# Editing a nanobody against a PadR-family protein

The target is the transcription regulator PadR N-terminal domain-containing protein from Thermoprotei.

Target sequence: MRRRKFRETLVVIILSVMAQGETHGYDIIRTIERITLGNVKLSPGTLYPLLFIMRREGLIKVVKIDEAGRKKKVYCLTPKGREYLIKHIPSTIKYLKSLVNFLEDTFNILTAEQS

Starting nanobody, numbered sequentially rather than by an antibody scheme: QVQLVESGGGPVEAGGSLRLSCAASGRTSSNFSMAWFRQAPGKEREFLSVLRWSDGSTSIADSVKGRFTMSRDPAKITVYLQMNGLKPEDTAVYYCAAAGISLRLFPGLPQLYDDWGQGTQVTVSS

Structure prediction before any mutation:
């Protein structure tokens, strides 16, 4: 496999945030931190290369440049990006559920020895 | 970081009307959403309405559609919730919230909102 599944999962999550509506990159970082309960804090150095690739692949586009502050780009999901999410969210969910199930089984085994 | 201050709550008789206000400060971007939620004692926060600042568009929850409307004052970065035909069931703390996303898909998830106001109490007597 040329790519790590973790990075593919991160791409799906970022695009899912963008499916909510138009956003800046910084707001993607803040939203992901919140939905992961503070466990995932993306740096701009991680996020913006991914946004560049997603834009080049036609999954997102810039709809305007916000004049406030540092002239930040505002992104939105394209129709191709929506199709990508519909296609790849199911396998991402299956992957994440497999990890959840493994952790739950491990916890149940470990705590059963204590009871 | 956005600071949100709600006002306009208080007691009102059933069938009456009330207008809530929420003033935002500290916003540096024009791309955001402001929303109203409420929370009755012992219940989870309930989504009521969202306004997307970029185009002024709104979405209203089905449970209050036709009775509640959301609007804005663009000059002050202030949103309003006009509540008509109030019922005792509308008794709750009403919260203003803000997100840096123009929320269009499912704005009712509290996790999507960056900032919350302190809330204002609305009490509807019968």
């Amino acid at each position: 496999m040329r790519r790590r599944k973790f990075r593919e999962t991160l791409v799906v999550i970022i695009l899912s945030v963008m499916a909510q509506g138009e956003t800046h990159g910084y707001d993607i970082i803040r939203t992901i931190e919140r939905i992961t309960l503070g466990n995932v804090k993306l740096s701009p150095g991680t996020l913006y290369p991914l946004l560049f690739i997603m834009r080049r692949e036609g999954l997102i586009k810039v709809v305007k440049i916000d004049e406030a502050g540092r002239k930040k780009k505002v992104y939105c999901l394209t129709p191709k990006g929506r199709e990508y999410l519909i296609k790849h969210i199911p396998s991402t969910i299956k992957y994440l559920k497999s990890l959840v199930n493994f952790l739950e089984d491990t916890f149940n085994i470990l705590t059963a020895e204590q009871s | 970081q956005v600071q949100l201050v709600e006002s306009g709550g208080g007691p009102v008789e059933a069938g009456g009307s009330l207008r809530l206000s929420c003033a935002a400060s500290g916003r540096t971007s024009s791309n955001f959403s402001m929303a109203w939620f409420r929370q009755a004692p012992g219940k989870e926060r309930e989504f009521l309405s969202v306004l997307r600042w970029s185009d002024g568009s709104t979405s209203i929850a089905d449970s209050v559609k036709g009775r509640f409307t959301m609007s804005r004052d663009p000059a002050k970065i202030t949103v309003y919730l006009q509540m008509n035909g109030l019922k005792p069931e509308d008794t709750a703390v009403y919260y203003c919230a803000a997100a840096g996303i123009s929320l269009r898909l499912f704005p009712g998830l509290p996790q999507l909102y960056d900032d919350w106001g302190q809330g204002t109490q609305v009490t509807v007597s019968s």

All structures and binding outcomes here are computed predictions, not measurements.

## 1. p.Ser29Phe

Q: Ser29, in the binder's CDR1 loop, hydrogen-bonds to target Asp66. How does phenylalanine fare there?

A: The mutant scores below the starting design, which remains the incumbent (the best so far). No reliable pose emerges, but trading a hydroxyl for a bulky ring probably suits this polar spot poorly.

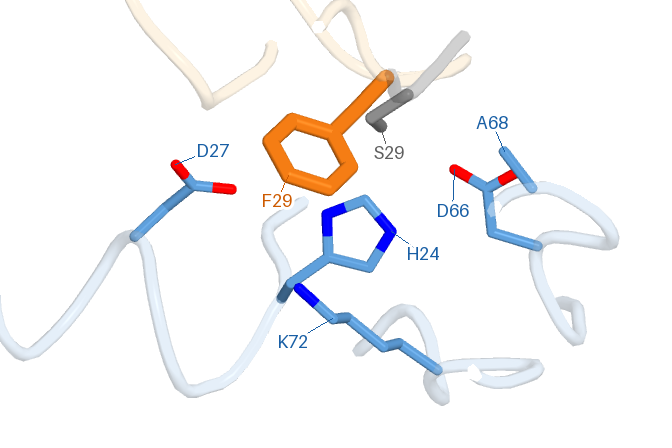
p.Ser29Phe overlaid on the earlier pose, with the old side chain gray, the new one orange, and target residues including His24, Asp27 and Asp66 blue. In every panel, a dashed line is a polar contact in that particular model; a bond that most other predictions lack is treated as absent in the text.

## 2. p.Phe106Ala

Q: Phe106, in the binder's CDR3 loop, only grazes target Gln20. What happens when it becomes alanine?

A: The predicted effect is negative, and the edit is dropped. The mutant cannot be placed confidently, and the ring's faint contact does not explain why.

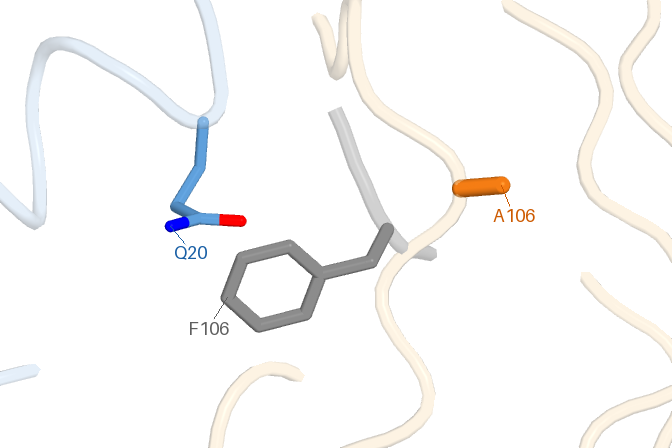
p.Phe106Ala beside target Gln20.

## 3. p.Tyr113Arg

Q: CDR3's Tyr113 hydrogen-bonds through its backbone to target Arg34. What does arginine do here?

A: It is predicted to weaken binding, so tyrosine stays. The pose is uncertain, though repulsion from the target's positive Arg34 is a plausible cause.

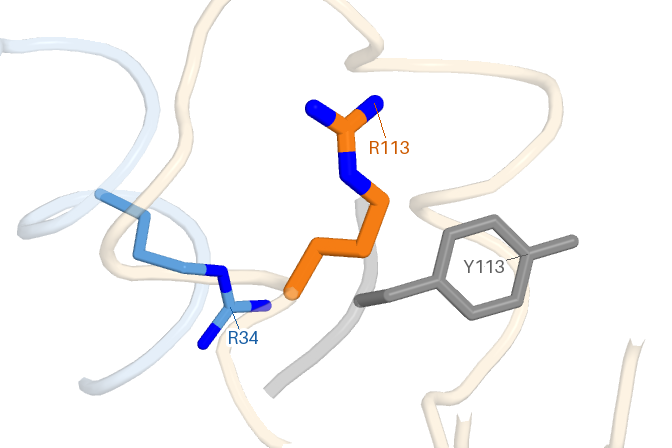
p.Tyr113Arg overlaid on the earlier pose, with target Arg34.

## 4. p.Gly100Ala

Q: CDR3's Gly100 brushes target Glu22, Thr23 and Asp27. What follows from adding alanine's methyl group?

A: The mutant scores below the incumbent and is discarded. It has no dependable pose; the loop may need glycine's small size or backbone freedom.

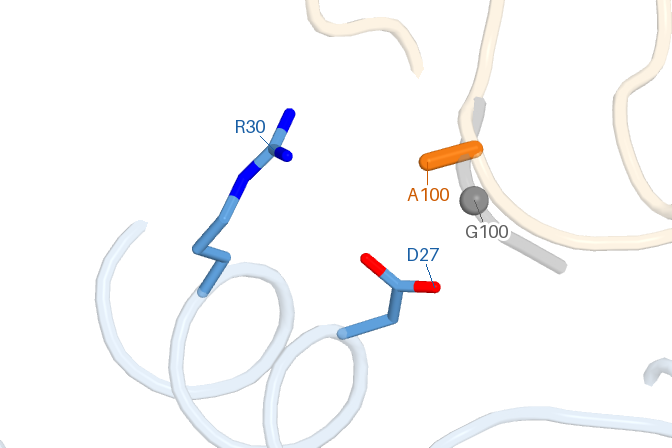
p.Gly100Ala with target Asp27 and Arg30.

## 5. p.Asp114Ser

Q: CDR3's Asp114 rests against target Arg30 and Arg34 and forms salt bridges with them, close to the negative Asp27. How does serine compare?

A: The predicted effect is positive, and this mutant becomes the incumbent. Ser114 only skims target Arg34. The backbone hydrogen bonds from binder Ser30 to target Asp66 and binder Tyr113 to target Arg34 disappear, as does binder Ile101's packing against target Thr31. Relief from repulsion by Asp27 may outweigh these losses, since exposed salt bridges often contribute little.

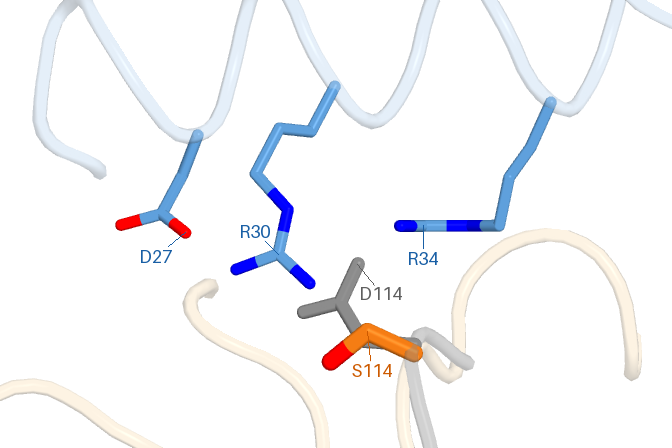
p.Asp114Ser with target Asp27, Arg30 and Arg34.

## 6. p.Gly100Met

Q: The backbone of binder Gly100 now hydrogen-bonds to target Thr23. What is the effect of methionine?

A: The mutant scores far below the incumbent, so glycine remains. No trustworthy pose results. Alanine's setback and this larger one together suggest little room for a side chain.

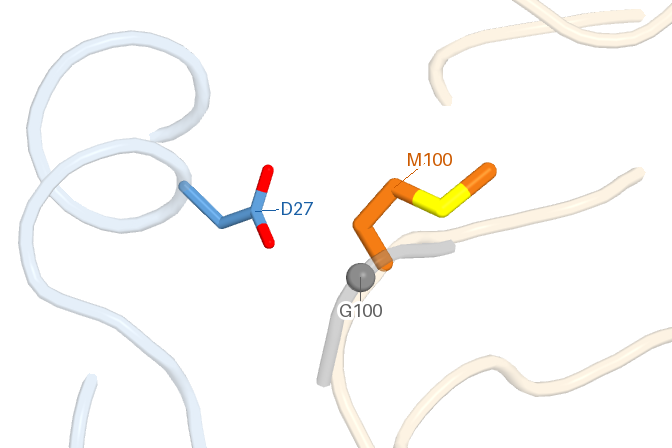
p.Gly100Met beside target Asp27.

## 7. p.Ser30Tyr

Q: CDR1's Ser30 hydrogen-bonds to Asp66 on a target strand. What does tyrosine change?

A: The predicted effect is about neutral, and the incumbent stands. Tyr30 lies against target Lys64 and Val74, its backbone bonding to Asp66. Binder Asn31 gains packing against target Thr23 but loses its hydrogen bond to the backbone of target Glu22. Gains and losses may cancel.

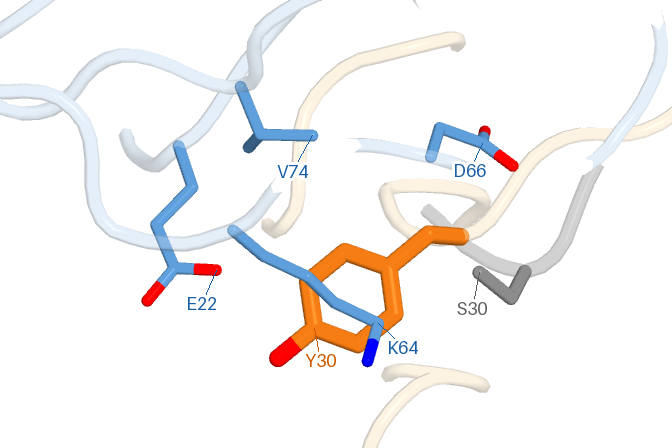
p.Ser30Tyr with target Glu22, Lys64, Asp66 and Val74.

## 8. p.Asn31Ser

Q: CDR1's Asn31 hydrogen-bonds to the backbone of target Glu22. How does the shorter serine fare?

A: It is predicted to strengthen binding and joins p.Asp114Ser in the incumbent. Ser31 lightly contacts target Glu22, Thr23, His24 and Val74, while binder Ile101 regains its packing against target Thr31. A smaller residue may let the binder's loops settle more comfortably.

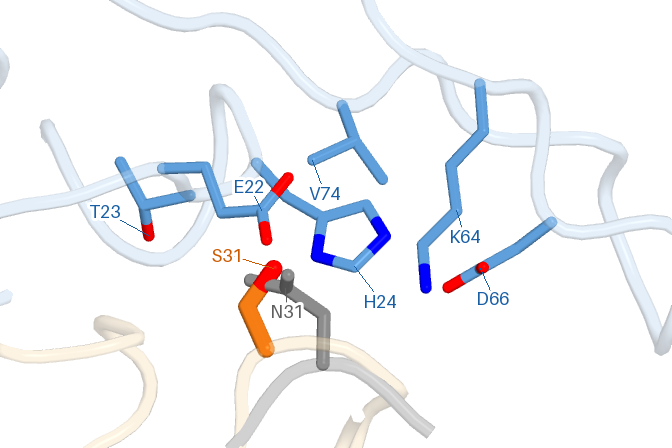
p.Asn31Ser with target residues including Glu22, Thr23, His24 and Val74.

## 9. p.Phe106Ala

Q: Binder Phe106 still just grazes target Gln20. What does alanine do in the present incumbent?

A: This mutant scores above the incumbent and replaces it. The backbone of Ala106 hydrogen-bonds to target Gln20, while binder Ile101 no longer packs against target Thr31. Removing the ring may let the backbone approach. The same edit was unfavorable in mutant 2, so its effect apparently depends on one or both of the serine edits now present.

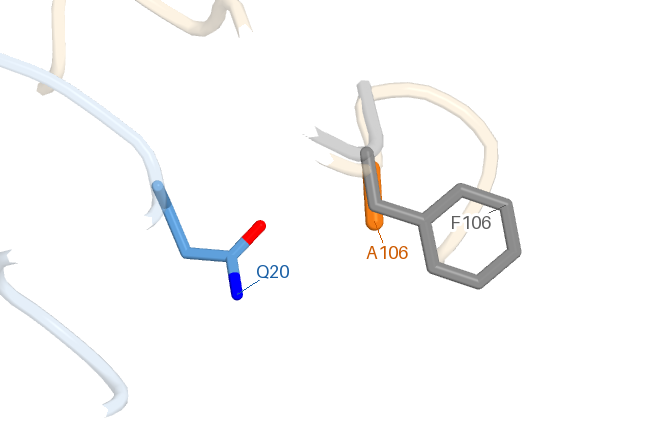
p.Phe106Ala with target Gln20.

## 10. p.Ile101Lys

Q: CDR3's Ile101 nestles against target Gln20, Gly21 and Thr23. What happens with lysine?

A: The predicted effect is strongly negative, so isoleucine stays. Lys101 lies along target Thr23, Asp27 and Thr31, forming a salt bridge with Asp27 and a hydrogen bond to Thr31, but it also nears the positive Arg34. That repulsion and the lost packing against Gln20 and Gly21 probably outweigh the new bonds.

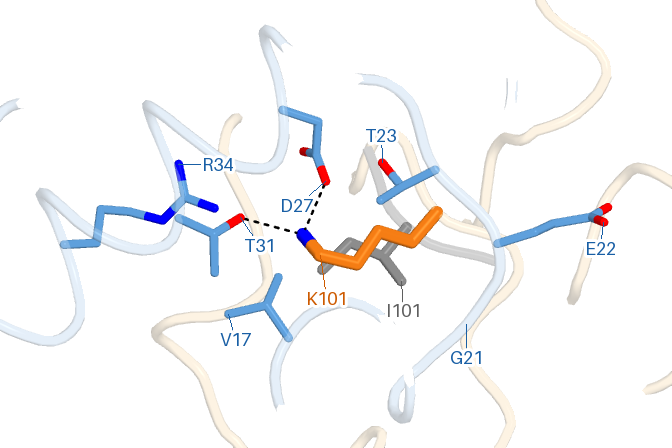
p.Ile101Lys with target residues including Thr23, Asp27, Thr31 and Arg34.

## 11. p.Leu105Gln

Q: CDR3's Leu105 sits against target Ala19 and Gln20 and hydrogen-bonds, backbone to backbone, with Gln20. How does glutamine compare?

A: It is predicted to weaken binding greatly and is rejected. Gln105 makes no lasting contact with the target, and binder Ala106 loses its bond to target Gln20. Binder Leu103 and Arg104 now lean on target Gln20 and Gly21, respectively. Leucine's nonpolar side chain likely anchors this stretch of loop.

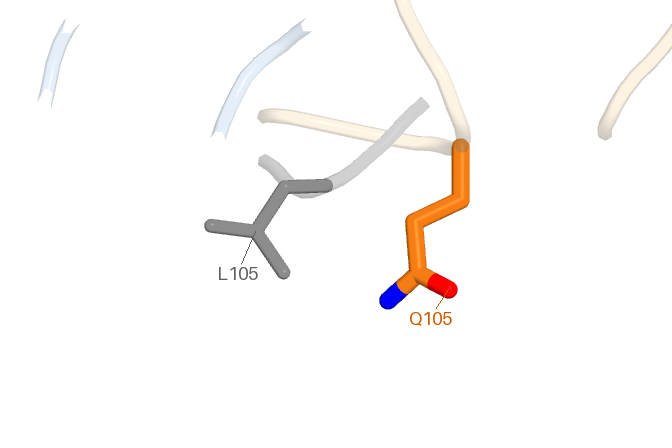
p.Leu105Gln with the old binder overlaid on the new pose and no target residue near enough to draw.

## 12. p.Leu105Val

Q: Given binder Leu105's contacts with target Ala19 and Gln20, what does the smaller, nonpolar valine do?

A: The mutant scores below the incumbent, and leucine is retained. Val105 keeps the packing and backbone bond with target Gln20 but loses Ala19, while binder Ser31 gains a hydrogen bond to target His24. Nonpolar character seems to preserve the backbone pairing, with leucine's length needed to reach Ala19.

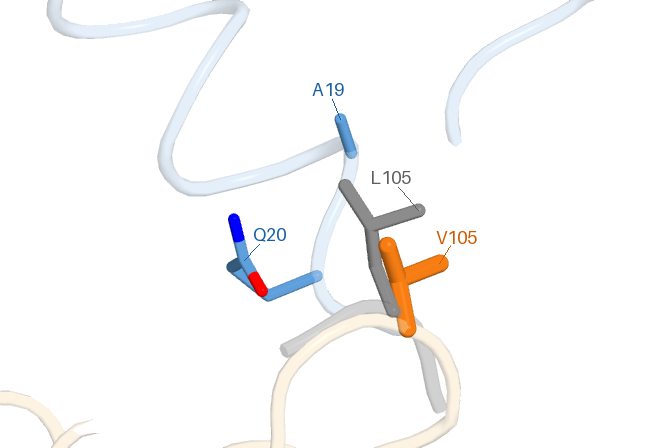
p.Leu105Val with target Ala19 and Gln20.

## 13. p.Ser29Asn

Q: Binder Ser29 now makes only glancing contact with target His24 and Asp27. What comes of asparagine?

A: The mutant scores about level with the incumbent and is not adopted. Asn29 packs against target His24 and hydrogen-bonds to Asp27. These contacts may merely repay the cost of displacing water.

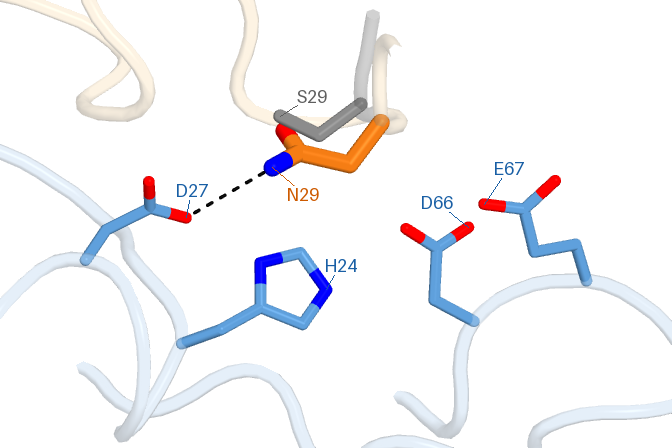
p.Ser29Asn with target His24, Asp27, Asp66 and Glu67.

## 14. p.Ser31Gly

Q: Binder Ser31 brushes target Glu22, Thr23, His24 and Val74. What happens without its side chain?

A: The predicted effect is negative, so serine stays. Gly31 retains only a faint contact with target Glu22, although binder Ile101 again packs against target Thr31. Glycine may be too small or flexible, leaving serine a useful compromise between it and asparagine.

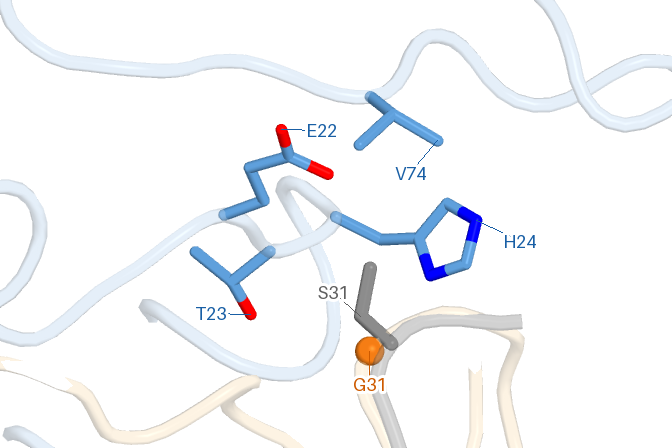
p.Ser31Gly with target Glu22, Thr23, His24 and Val74.

## 15. p.Ile101Leu

Q: Binder Ile101 rests on target Gln20, Gly21 and Thr23. How does its isomer leucine fare?

A: Leucine is predicted to weaken binding and is not kept. It reaches target Val17 and retains Thr23 but gives up Gln20 and Gly21. Lysine loses those same contacts, suggesting that isoleucine's shape matters.

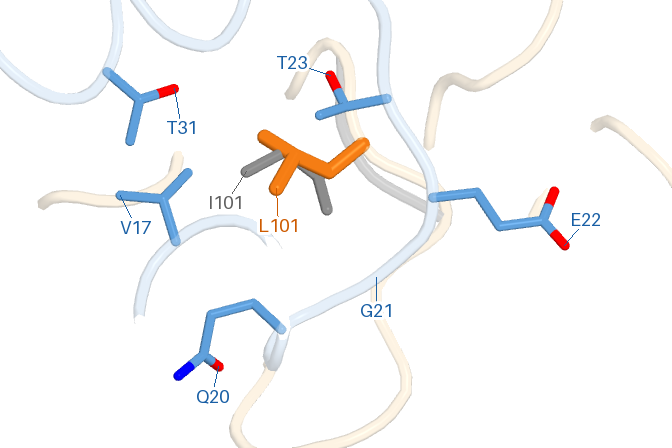
p.Ile101Leu with target residues including Val17, Gln20, Gly21 and Thr23.

## The final design and what the target favors

The best design overall carries p.Asn31Ser/p.Phe106Ala/p.Asp114Ser. It scores far above the starting design, and its interface is predicted with moderate confidence.

Final sequence: QVQLVESGGGPVEAGGSLRLSCAASGRTSSSFSMAWFRQAPGKEREFLSVLRWSDGSTSIADSVKGRFTMSRDPAKITVYLQMNGLKPEDTAVYYCAAAGISLRLAPGLPQLYSDWGQGTQVTVSS

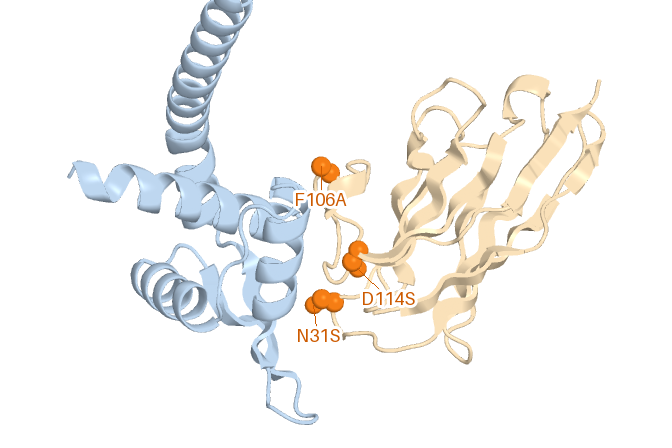
The whole final complex, with the target pale blue, the binder pale orange and side chains that differ from the start as orange spheres.

The predictions favor an interface carried by CDR3, largely through its backbone. Binder Gly100 hydrogen-bonds to target Thr23, Ser102 to target Glu22, and Arg104, Leu105 and Ala106 to target Gln20. The backbones of binder Gln111, Leu112 and, once again, Tyr113 bond to target Arg34, with Gln111 also resting on target Ile35 and Leu112 on target Gln20. CDR1 adds Ser30's hydrogen bond to target Asp66.

Among the binder residues tried, the predictions prefer glycine at 100, nonpolar isoleucine at 101 and leucine at 105, and small, neutral serines at 31 and 114. Alanine is favored at 106 with those serines in place. They disfavor side chains at 100, polar or reshaped replacements at 101 and 105, phenylalanine at 29, glycine at 31, and like charges near target Asp27 or Arg34, even when these come with a salt bridge.